Designing a nanobody against a Streptomyces MerR family protein

Our target is a MerR family helix-turn-helix regulatory protein from Streptomyces sp. WMMB 322, possibly just one domain of it.

Here is its sequence: MTPMELVEIGEAARRVGVATSALRSYQERSIVTPAARHGGRRIYGPRELQMPAFVQFMRHLGLSPEDTRAVLQDSGDRWRQTVNENRHRAE

And here is the starting nanobody: QVQLQESGGGLVQAGGSLRLSCAASGTISSNSIMGWYRQAPGKEREFVAAIDTDGFTRYADSVKGRFTISRDNAKNTVYLQMNSLKPEDTAVYYCAVLVTDPRRGDSDVYWGQGTQVTVSS

Predicted complex (target, then binder):
């Protein structure tokens, strides 16, 4: 059983709870970046779906995706920056 | 489906601390988000903090450095440690959980009835 679950955009959208077109729109807005492309198809792991999940959480609080992105960017991508900085230091 | 029970609210002096807890019952997906929002009288609800199952967090700018969110996945419980409280933190605090239904391909948020936090000057 694979500990990392890489899935294509259809399954990724189901896991986030959105239509496939919405997840594609999130990618166009830089809310998500695929982990890789395989045969021209986007693939996603749990790490790539973190921000979309936070966006969905905040949409249910009444924020549009644009407003949600603005709020998350004002907080900075500090969670993302912290993870990257820790990875750098561990090398 | 998912029932949420908040606790830990109360009255505290400015500069004081409180710790909120929220236990979720029912099935929570592996991609769940647990978190808090608050609403003061006459104001819109405001995002406070959220945490995913892997421990990654997001905070509103107004609480960064003062509030810490954490979660115990085994107990399906989320905590909000609130330090350096200010009168403007006075609000009803609601726990919320985003749950994804893979069979329906959608998600929904469940939230509790709220707990009052009052910070006196």
């Amino acid at each position: 059983m694979t500990p990392m679950e890489l899935v294509e955009i259809g399954e990724a959208a189901r896991r986030v709870g959105v239509a496939t077109s919405a997840l594609r729109s999130y990618q166009e807005r830089s809310i998500v970046t695929p982990a890789a492309r395989h045969g021209g198809r986007r693939i996603y792991g749990p790490r790539e779906l973190q921000m979309p999940a936070f966006v969905q959480f905040m949409r249910h609080l009444g924020l549009s995706p644009e407003d949600t992105r603005a709020v998350l960017q004002d907080s900075g991508d500090r969670w993302r920056q912290t993870v990257n900085e820790n990875r750098h230091r561990a090398e | 489906q998912v029932q949420l029970q908040e606790s830990g609210g109360g009255l505290v002096q400015a500069g004081g601390s409180l710790r909120l807890s929220c236990a979720a019952s029912g099935t929570i997906s592996s991609n769940s988000i647990m978190g808090w929002y608050r609403q003061a009288p006459g104001k819109e609800r405001e995002f406070v903090a959220a945490i995913d199952t892997d421990g990654f967090t997001r905070y509103a700018d107004s609480v960064k450095g003062r509030f810490t969110i954490s979660r115990d996945n085994a107990k399906n419980t989320v905590y909000l440690q609130m330090n350096s409280l200010k009168p403007e933190d006075t609000a009803v605090y609601y726990c919320a959980v985003l749950v994804t239904d893979p069979r329906r391909g959608d998600s929904d948020v469940y939230w509790g009835q709220g707990t009052q936090v009052t910070v006196s000057s």

The site is mostly helical, with hydrophobic residues such as F54, F57 and L61 among polar ones such as R15, Q50, Q56 and H60. Every structure and outcome you will see is computed rather than measured. All substitutions are in the nanobody, and numbering runs sequentially along each chain, without an antibody scheme.

Trial 1. We begin in CDR3 with S to L at position 107, where the serine grazes the target's V16, G17, Q56 and H60. For binding to the target, this is predicted to be harmful. The variant has no reliable placement, so we cannot read its contacts, but a branched hydrocarbon may suit this rather polar spot poorly.

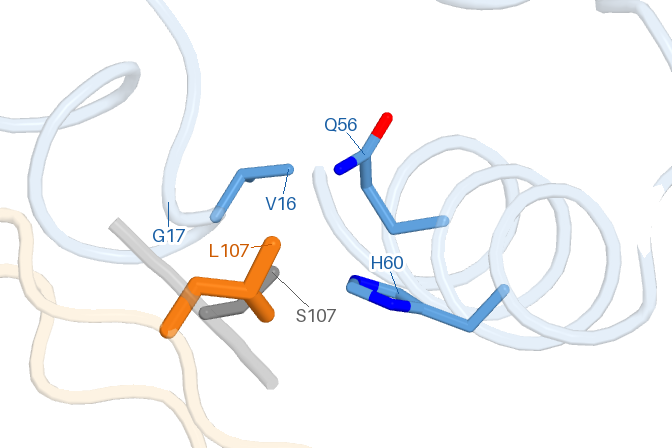
S to L at position 107 with target V16, G17, Q56 and H60; in close-ups the old side chain is gray, the new one orange and the target's residues blue. In every panel, a dashed line is a polar contact in that particular model; the text goes by what most predictions agree on, which may be fewer bonds.

Trial 2. Next come N to D at position 31 in CDR1 and, in CDR2, A to I at 50, D to E at 52 and D to Y at 54. On the target, the alanine rests against F54 and F57 and aspartate 52 against F54, while positions 31 and 54 brush R15 and Q50, respectively. As a result of these substitutions, predicted affinity decreases. No dependable complex emerges. Isoleucine could crowd the phenylalanines, but we cannot single it out.

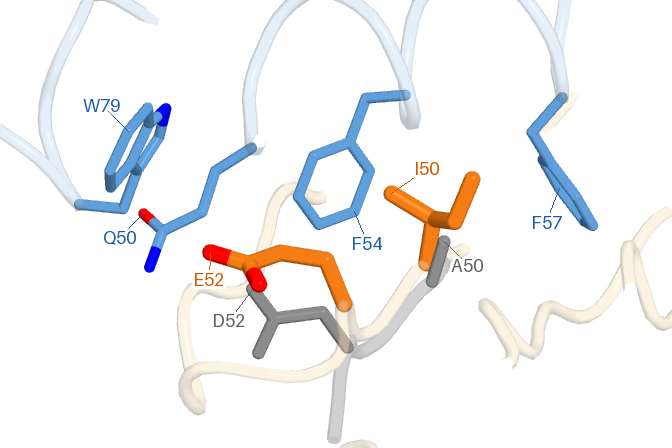
A to I at position 50 and D to E at 52, with target Q50, F54, F57 and W79.

Trial 3. Now take A to W at position 96, a CDR3 alanine lying against the target's F57. Of the two, the best design so far and the tryptophan variant, the better predicted binder is the former. The variant cannot be placed with confidence. Where a methyl group already reaches F57, an indole ring probably has no room.

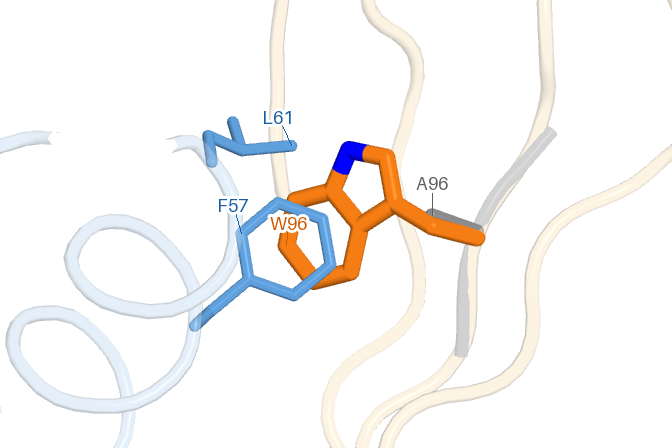
A to W at position 96, with target F57 and L61.

Trial 4. Here we have I to F at position 33, F to E at 56, R to K at 58 and T to I at 100. The isoleucine meets the target's A53, F54 and F57, and the phenylalanine its Q50, W79 and V83. The arginine lies along target F54, L72 and W79 and hydrogen-bonds to the L72 backbone, while the threonine bonds to the R15 backbone. For binding, the combination is predicted to be harmful. Its pose is uncertain. Putting a charge beside W79 is one plausible cost among several.

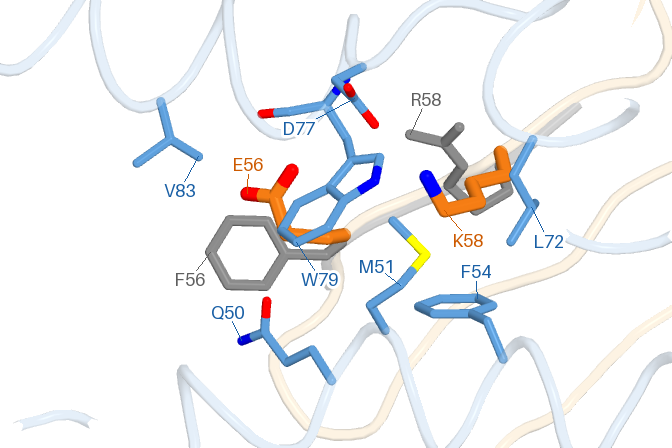
R to K at position 58 and F to E at 56, with target residues including F54, L72 and W79.

Trial 5. This one combines G to A at position 35, D to E at 54, R to D at 58 and L to Y at 98. The first two residues lightly touch target F57 and Q50, respectively; the arginine meets target F54, L72 and W79, and the leucine Q56, F57 and H60. As a result, modelled affinity decreases. With no trustworthy pose, we can only suspect the carboxylate facing hydrophobic surface, or the added bulk near F57.

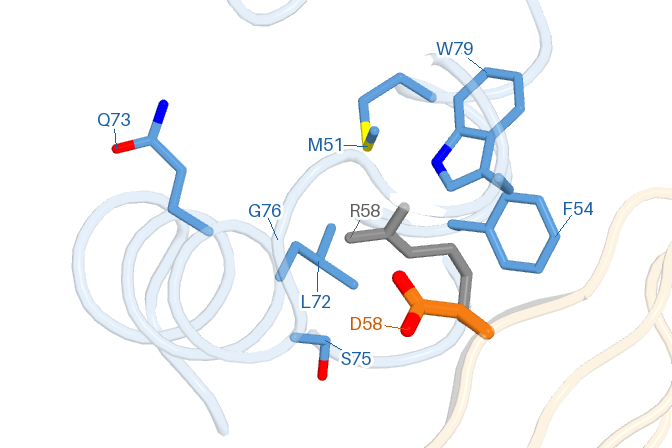
R to D at position 58, with target residues including F54, L72 and W79.

Trial 6. Back in CDR3, we try G to Y at position 105, which skims the target's R14, G17 and V18. Between the best design so far and this variant, the better predicted binder is the one with glycine. The variant finds no convincing pose. The ring may not fit, or the loop may need glycine's backbone freedom.

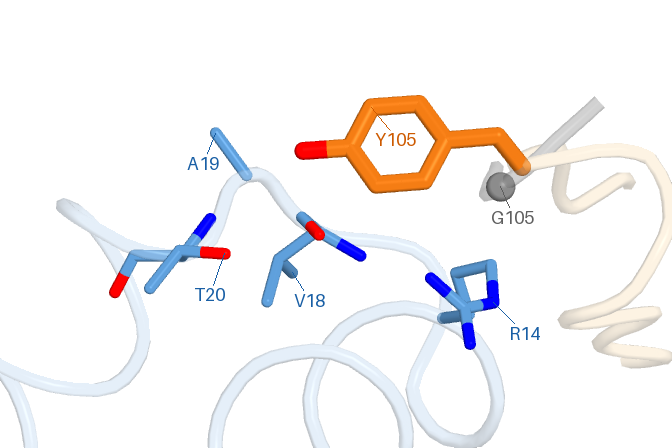
G to Y at position 105, with target R14, V18, A19 and T20.

Trial 7. Now consider A to Y at position 50, D to G at 54, V to Y at 97 and D to M at 106. The alanine sits against target F54 and F57; the others have marginal contact with Q50, F57 and G17, in that order. For binding, this set is predicted to be harmful. Its placement is unresolved. Crowding at position 50 is again possible, though untested on its own.

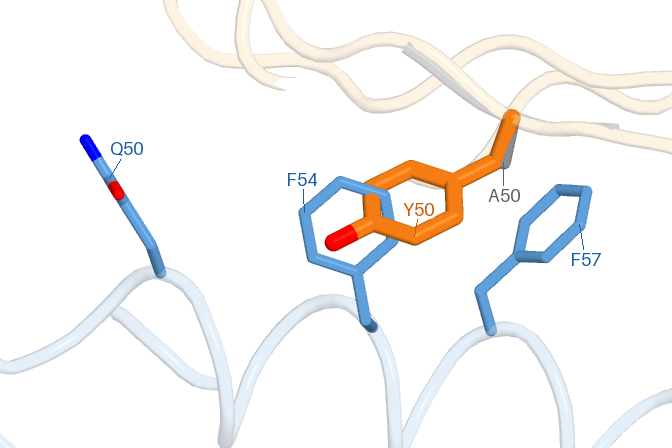
A to Y at position 50, with target Q50, F54 and F57.

Trial 8. We turn to G to L at position 105, the glycine near target R14, G17 and V18. As a result of the substitution, predicted affinity decreases, and the pose is again unreliable. Since both aromatic and aliphatic replacements fare worse, the likely problem is bulk or the loss of glycine itself.

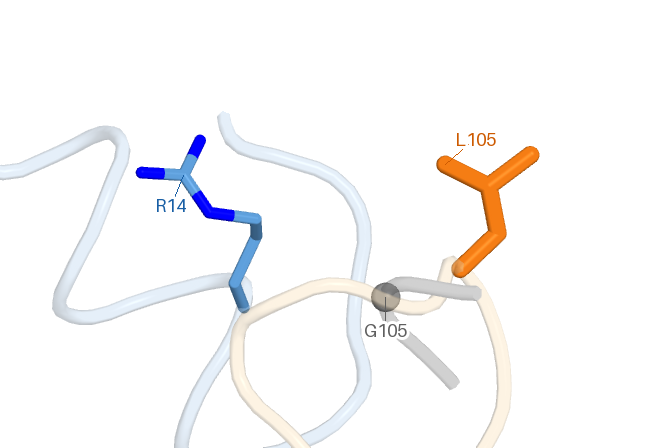
G to L at position 105, with target R14.

Trial 9. In CDR2 we make D to L at position 54, where the aspartate just reaches the target's Q50. Of the two designs, the better predicted binder is the variant, which becomes the best design so far. Leucine lightly touches target P46 and Q50, too little to explain the gain fully. The pose also shifts, moving the nanobody's D61 away from the target's D74, which may relieve charge repulsion, while the nanobody's T100 stops resting against R15.

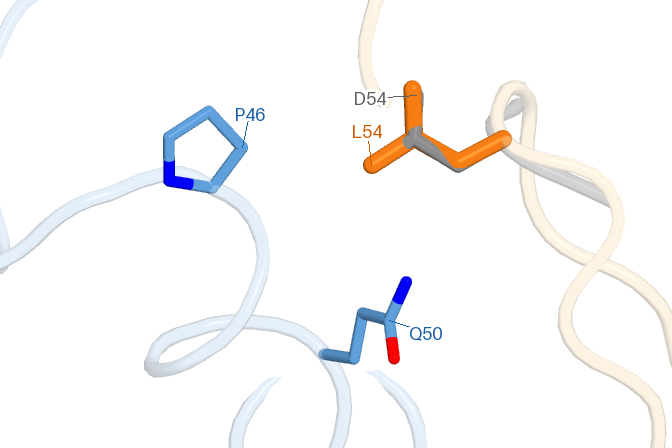
D to L at position 54, with target P46 and Q50.

Trial 10. To that design we add D to T at position 52, T to S at 53, R to P at 58 and S to Q at 107. The aspartate meets target F54, the threonine has no steady partner, the arginine meets F54 and L72, and the serine grazes G17 and Q56. For binding, the combination is predicted to be beneficial, and we keep it all. The pose shifts again. Threonine 52 hydrogen-bonds to target Q50, serine 53 still lacks a partner, and proline retains the F54 contact. Glutamine reaches the target's Q56 and V16 backbone with hydrogen bonds. These polar matches probably help, but no substitution can take sole credit.

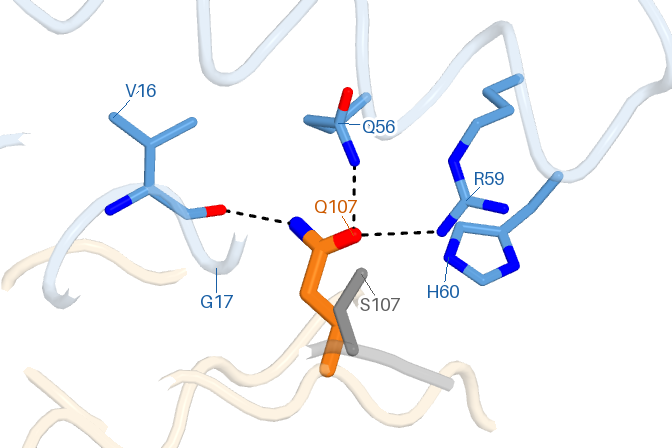
S to Q at position 107, with target V16, G17, Q56, R59 and H60.

Trial 11. Next are N to M at position 31, A to V at 50, L to F at 54 and P to A at 58. On the target, the asparagine brushes R15, the alanine meets F54 and F57, the leucine P46 and Q50, and the proline F54. As a result of these substitutions, predicted affinity decreases sharply. No credible pose remains. Every enlargement of position 50 so far has accompanied a loss, but always alongside other substitutions.

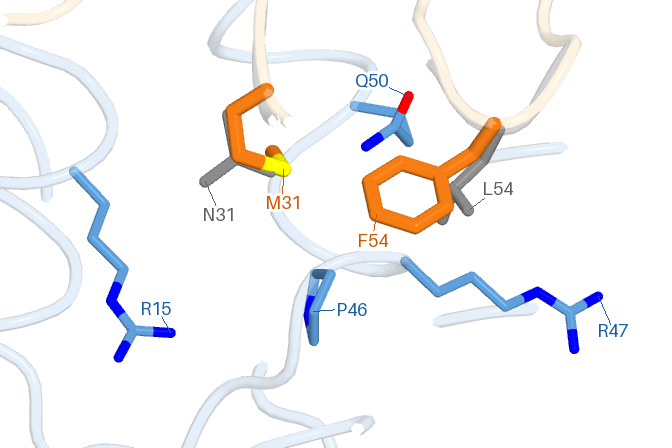
L to F at position 54 and N to M at 31, with target R15, P46, R47 and Q50.

Trial 12. Now take V to L at position 109, a CDR3 valine against the target's H60. Of the two designs, the better predicted binder is the leucine variant, and we carry it forward. Leucine keeps H60 and also reaches target F57, so its extra length probably covers more hydrophobic surface. Elsewhere, the backbone of the nanobody's L54 gains a hydrogen bond to target Q50.

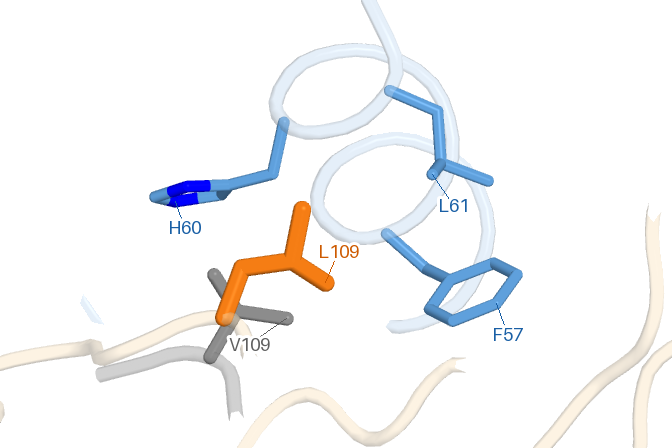
V to L at position 109, with target F57, H60 and L61.

Trial 13. In CDR1 we try I to V at position 33, currently against target F54 and F57. For binding, this is predicted to be beneficial, and it joins the best design so far. Valine meets target A53 and F57. The nanobody's F47 now reaches target L63, and its S53 backbone bonds to Q50. A smaller side chain may let the surrounding surfaces settle closer.

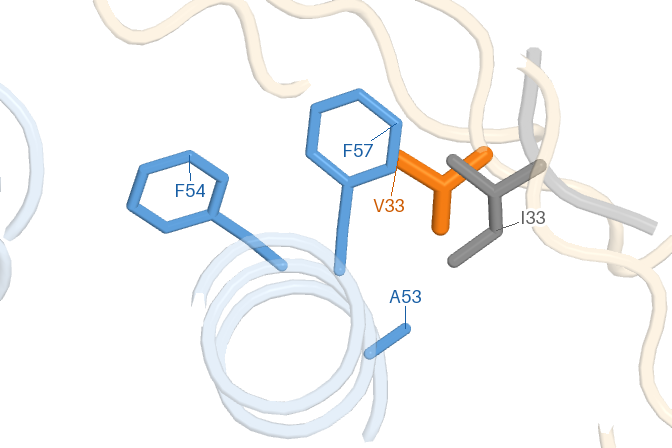
I to V at position 33, with target A53, F54 and F57.

Trial 14. Here is D to T at position 106, a CDR3 residue without steady target contact. With this substitution, predicted affinity roughly holds, and we keep the aspartate. Threonine finds no partner either. The nanobody's P102 gains contact with target R15 while its Q107 loses G17 and a bond to H60, changes that may offset each other.

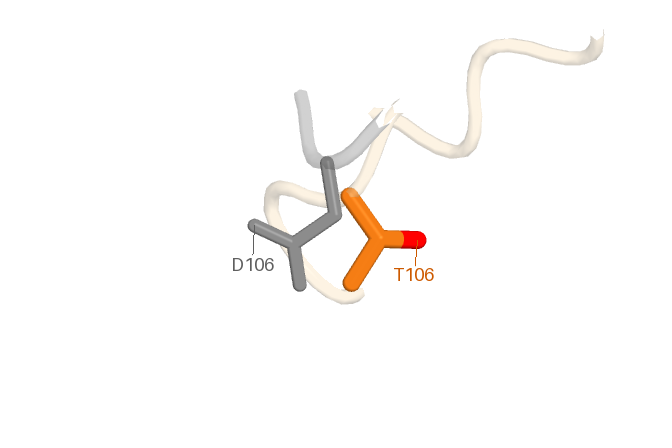
D to T at position 106, with no target residue close enough to draw.

Trial 15. Consider T to I at position 52, where threonine touches and hydrogen-bonds to the target's Q50. Of the two designs, the better predicted binder is the best design so far. Isoleucine touches target Q50 and F54, but has no hydroxyl to make that bond. The nanobody's S53 also loses a bond to Q50, and its N31 one to the R15 backbone. Extra hydrophobic contact apparently does not repay those losses.

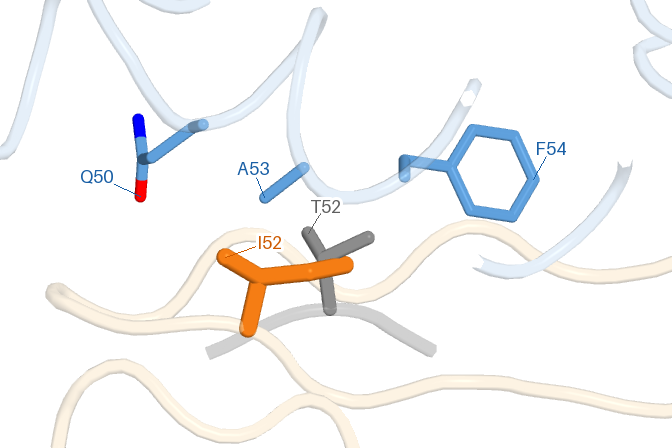
T to I at position 52, with target Q50, A53 and F54.

Trial 16. Now we combine S to D at position 53, L to D at 54, P to L at 58 and Q to S at 107. The serine and the leucine's backbone bond to target Q50, and the leucine also meets P46 and R47. The proline touches target F54, and the glutamine bonds to Q56, H60 and the V16 backbone. For binding, the set is predicted to be harmful. Leucine 58 adds target V71, but aspartate 53 has no steady contact, aspartate 54 keeps only P46, and serine 107 merely skims the surface. Losing hydrogen bonds in both loops probably explains the decline.

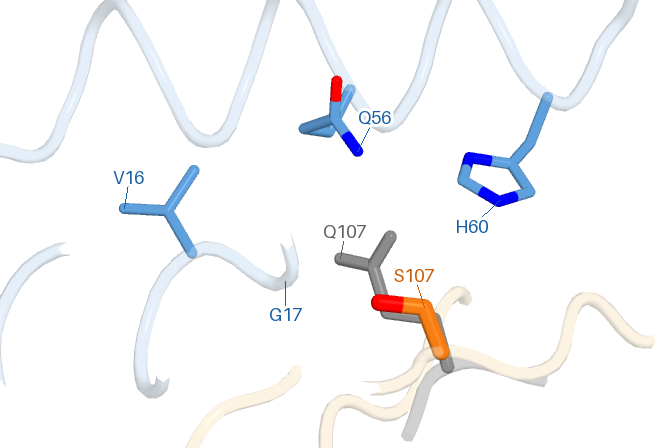
Q to S at position 107, with target V16, G17, Q56 and H60.

Trial 17. We try Q to N at position 107, whose glutamine bonds to the target's Q56, H60 and V16 backbone. With this substitution, predicted affinity stays about the same, and we retain glutamine. Asparagine keeps those bonds and adds the G17 backbone, while contacts elsewhere are both gained and lost. The amide appears to matter more than its exact reach.

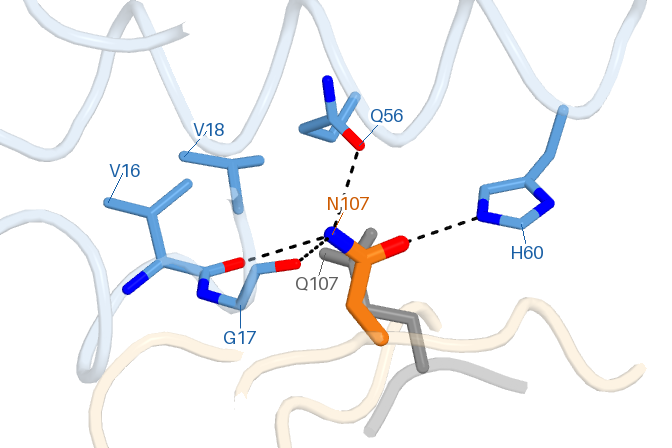
Q to N at position 107, with target V16, G17, V18, Q56 and H60.

The overall best is the design from trial 13, which carries the substitutions of trials 9, 10, 12 and 13. It has a confidently modelled interface and is predicted to bind far better than the start.

Its sequence is: QVQLQESGGGLVQAGGSLRLSCAASGTISSNSVMGWYRQAPGKEREFVAAITSLGFTPYADSVKGRFTISRDNAKNTVYLQMNSLKPEDTAVYYCAVLVTDPRRGDQDLYWGQGTQVTVSS

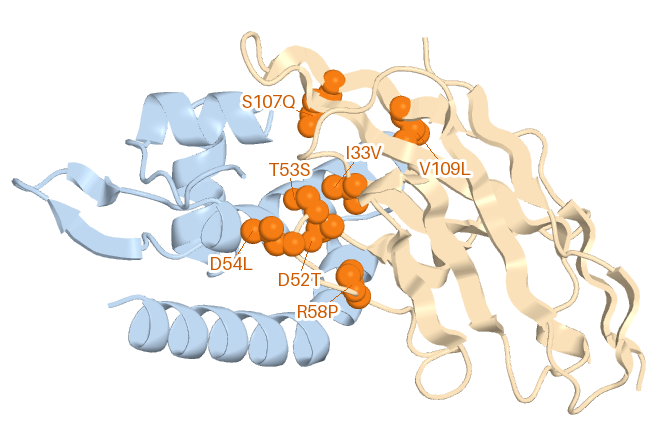
The whole final complex, with the target pale blue, the nanobody pale orange and side chains that differ from the start as orange spheres.

So what does this target want? The predictions favor a closely fitted hydrophobic center over its F54, F57 and L61. The nanobody supplies small residues at V33, A50, P58 and A96, leucines at 98 and 109, and aromatics at Y37 and F47, with F56 extending toward the target's W79.

Around that center, they favor neutral hydrogen-bonding groups: the nanobody's T52 and S53 for target Q50, and an amide at position 107 for Q56, H60 and the V16 backbone. Leucine is preferred to aspartate at nanobody position 54, and its K64 forms a salt bridge with target D74.

They argue against bulk at nanobody positions 96 and 105, and against swapping the polar groups at 52 and 107 for hydrocarbon. Enlarging position 50, or placing acids at 53, 56 or 58, also looks unfavorable, although those substitutions are seen only in combination.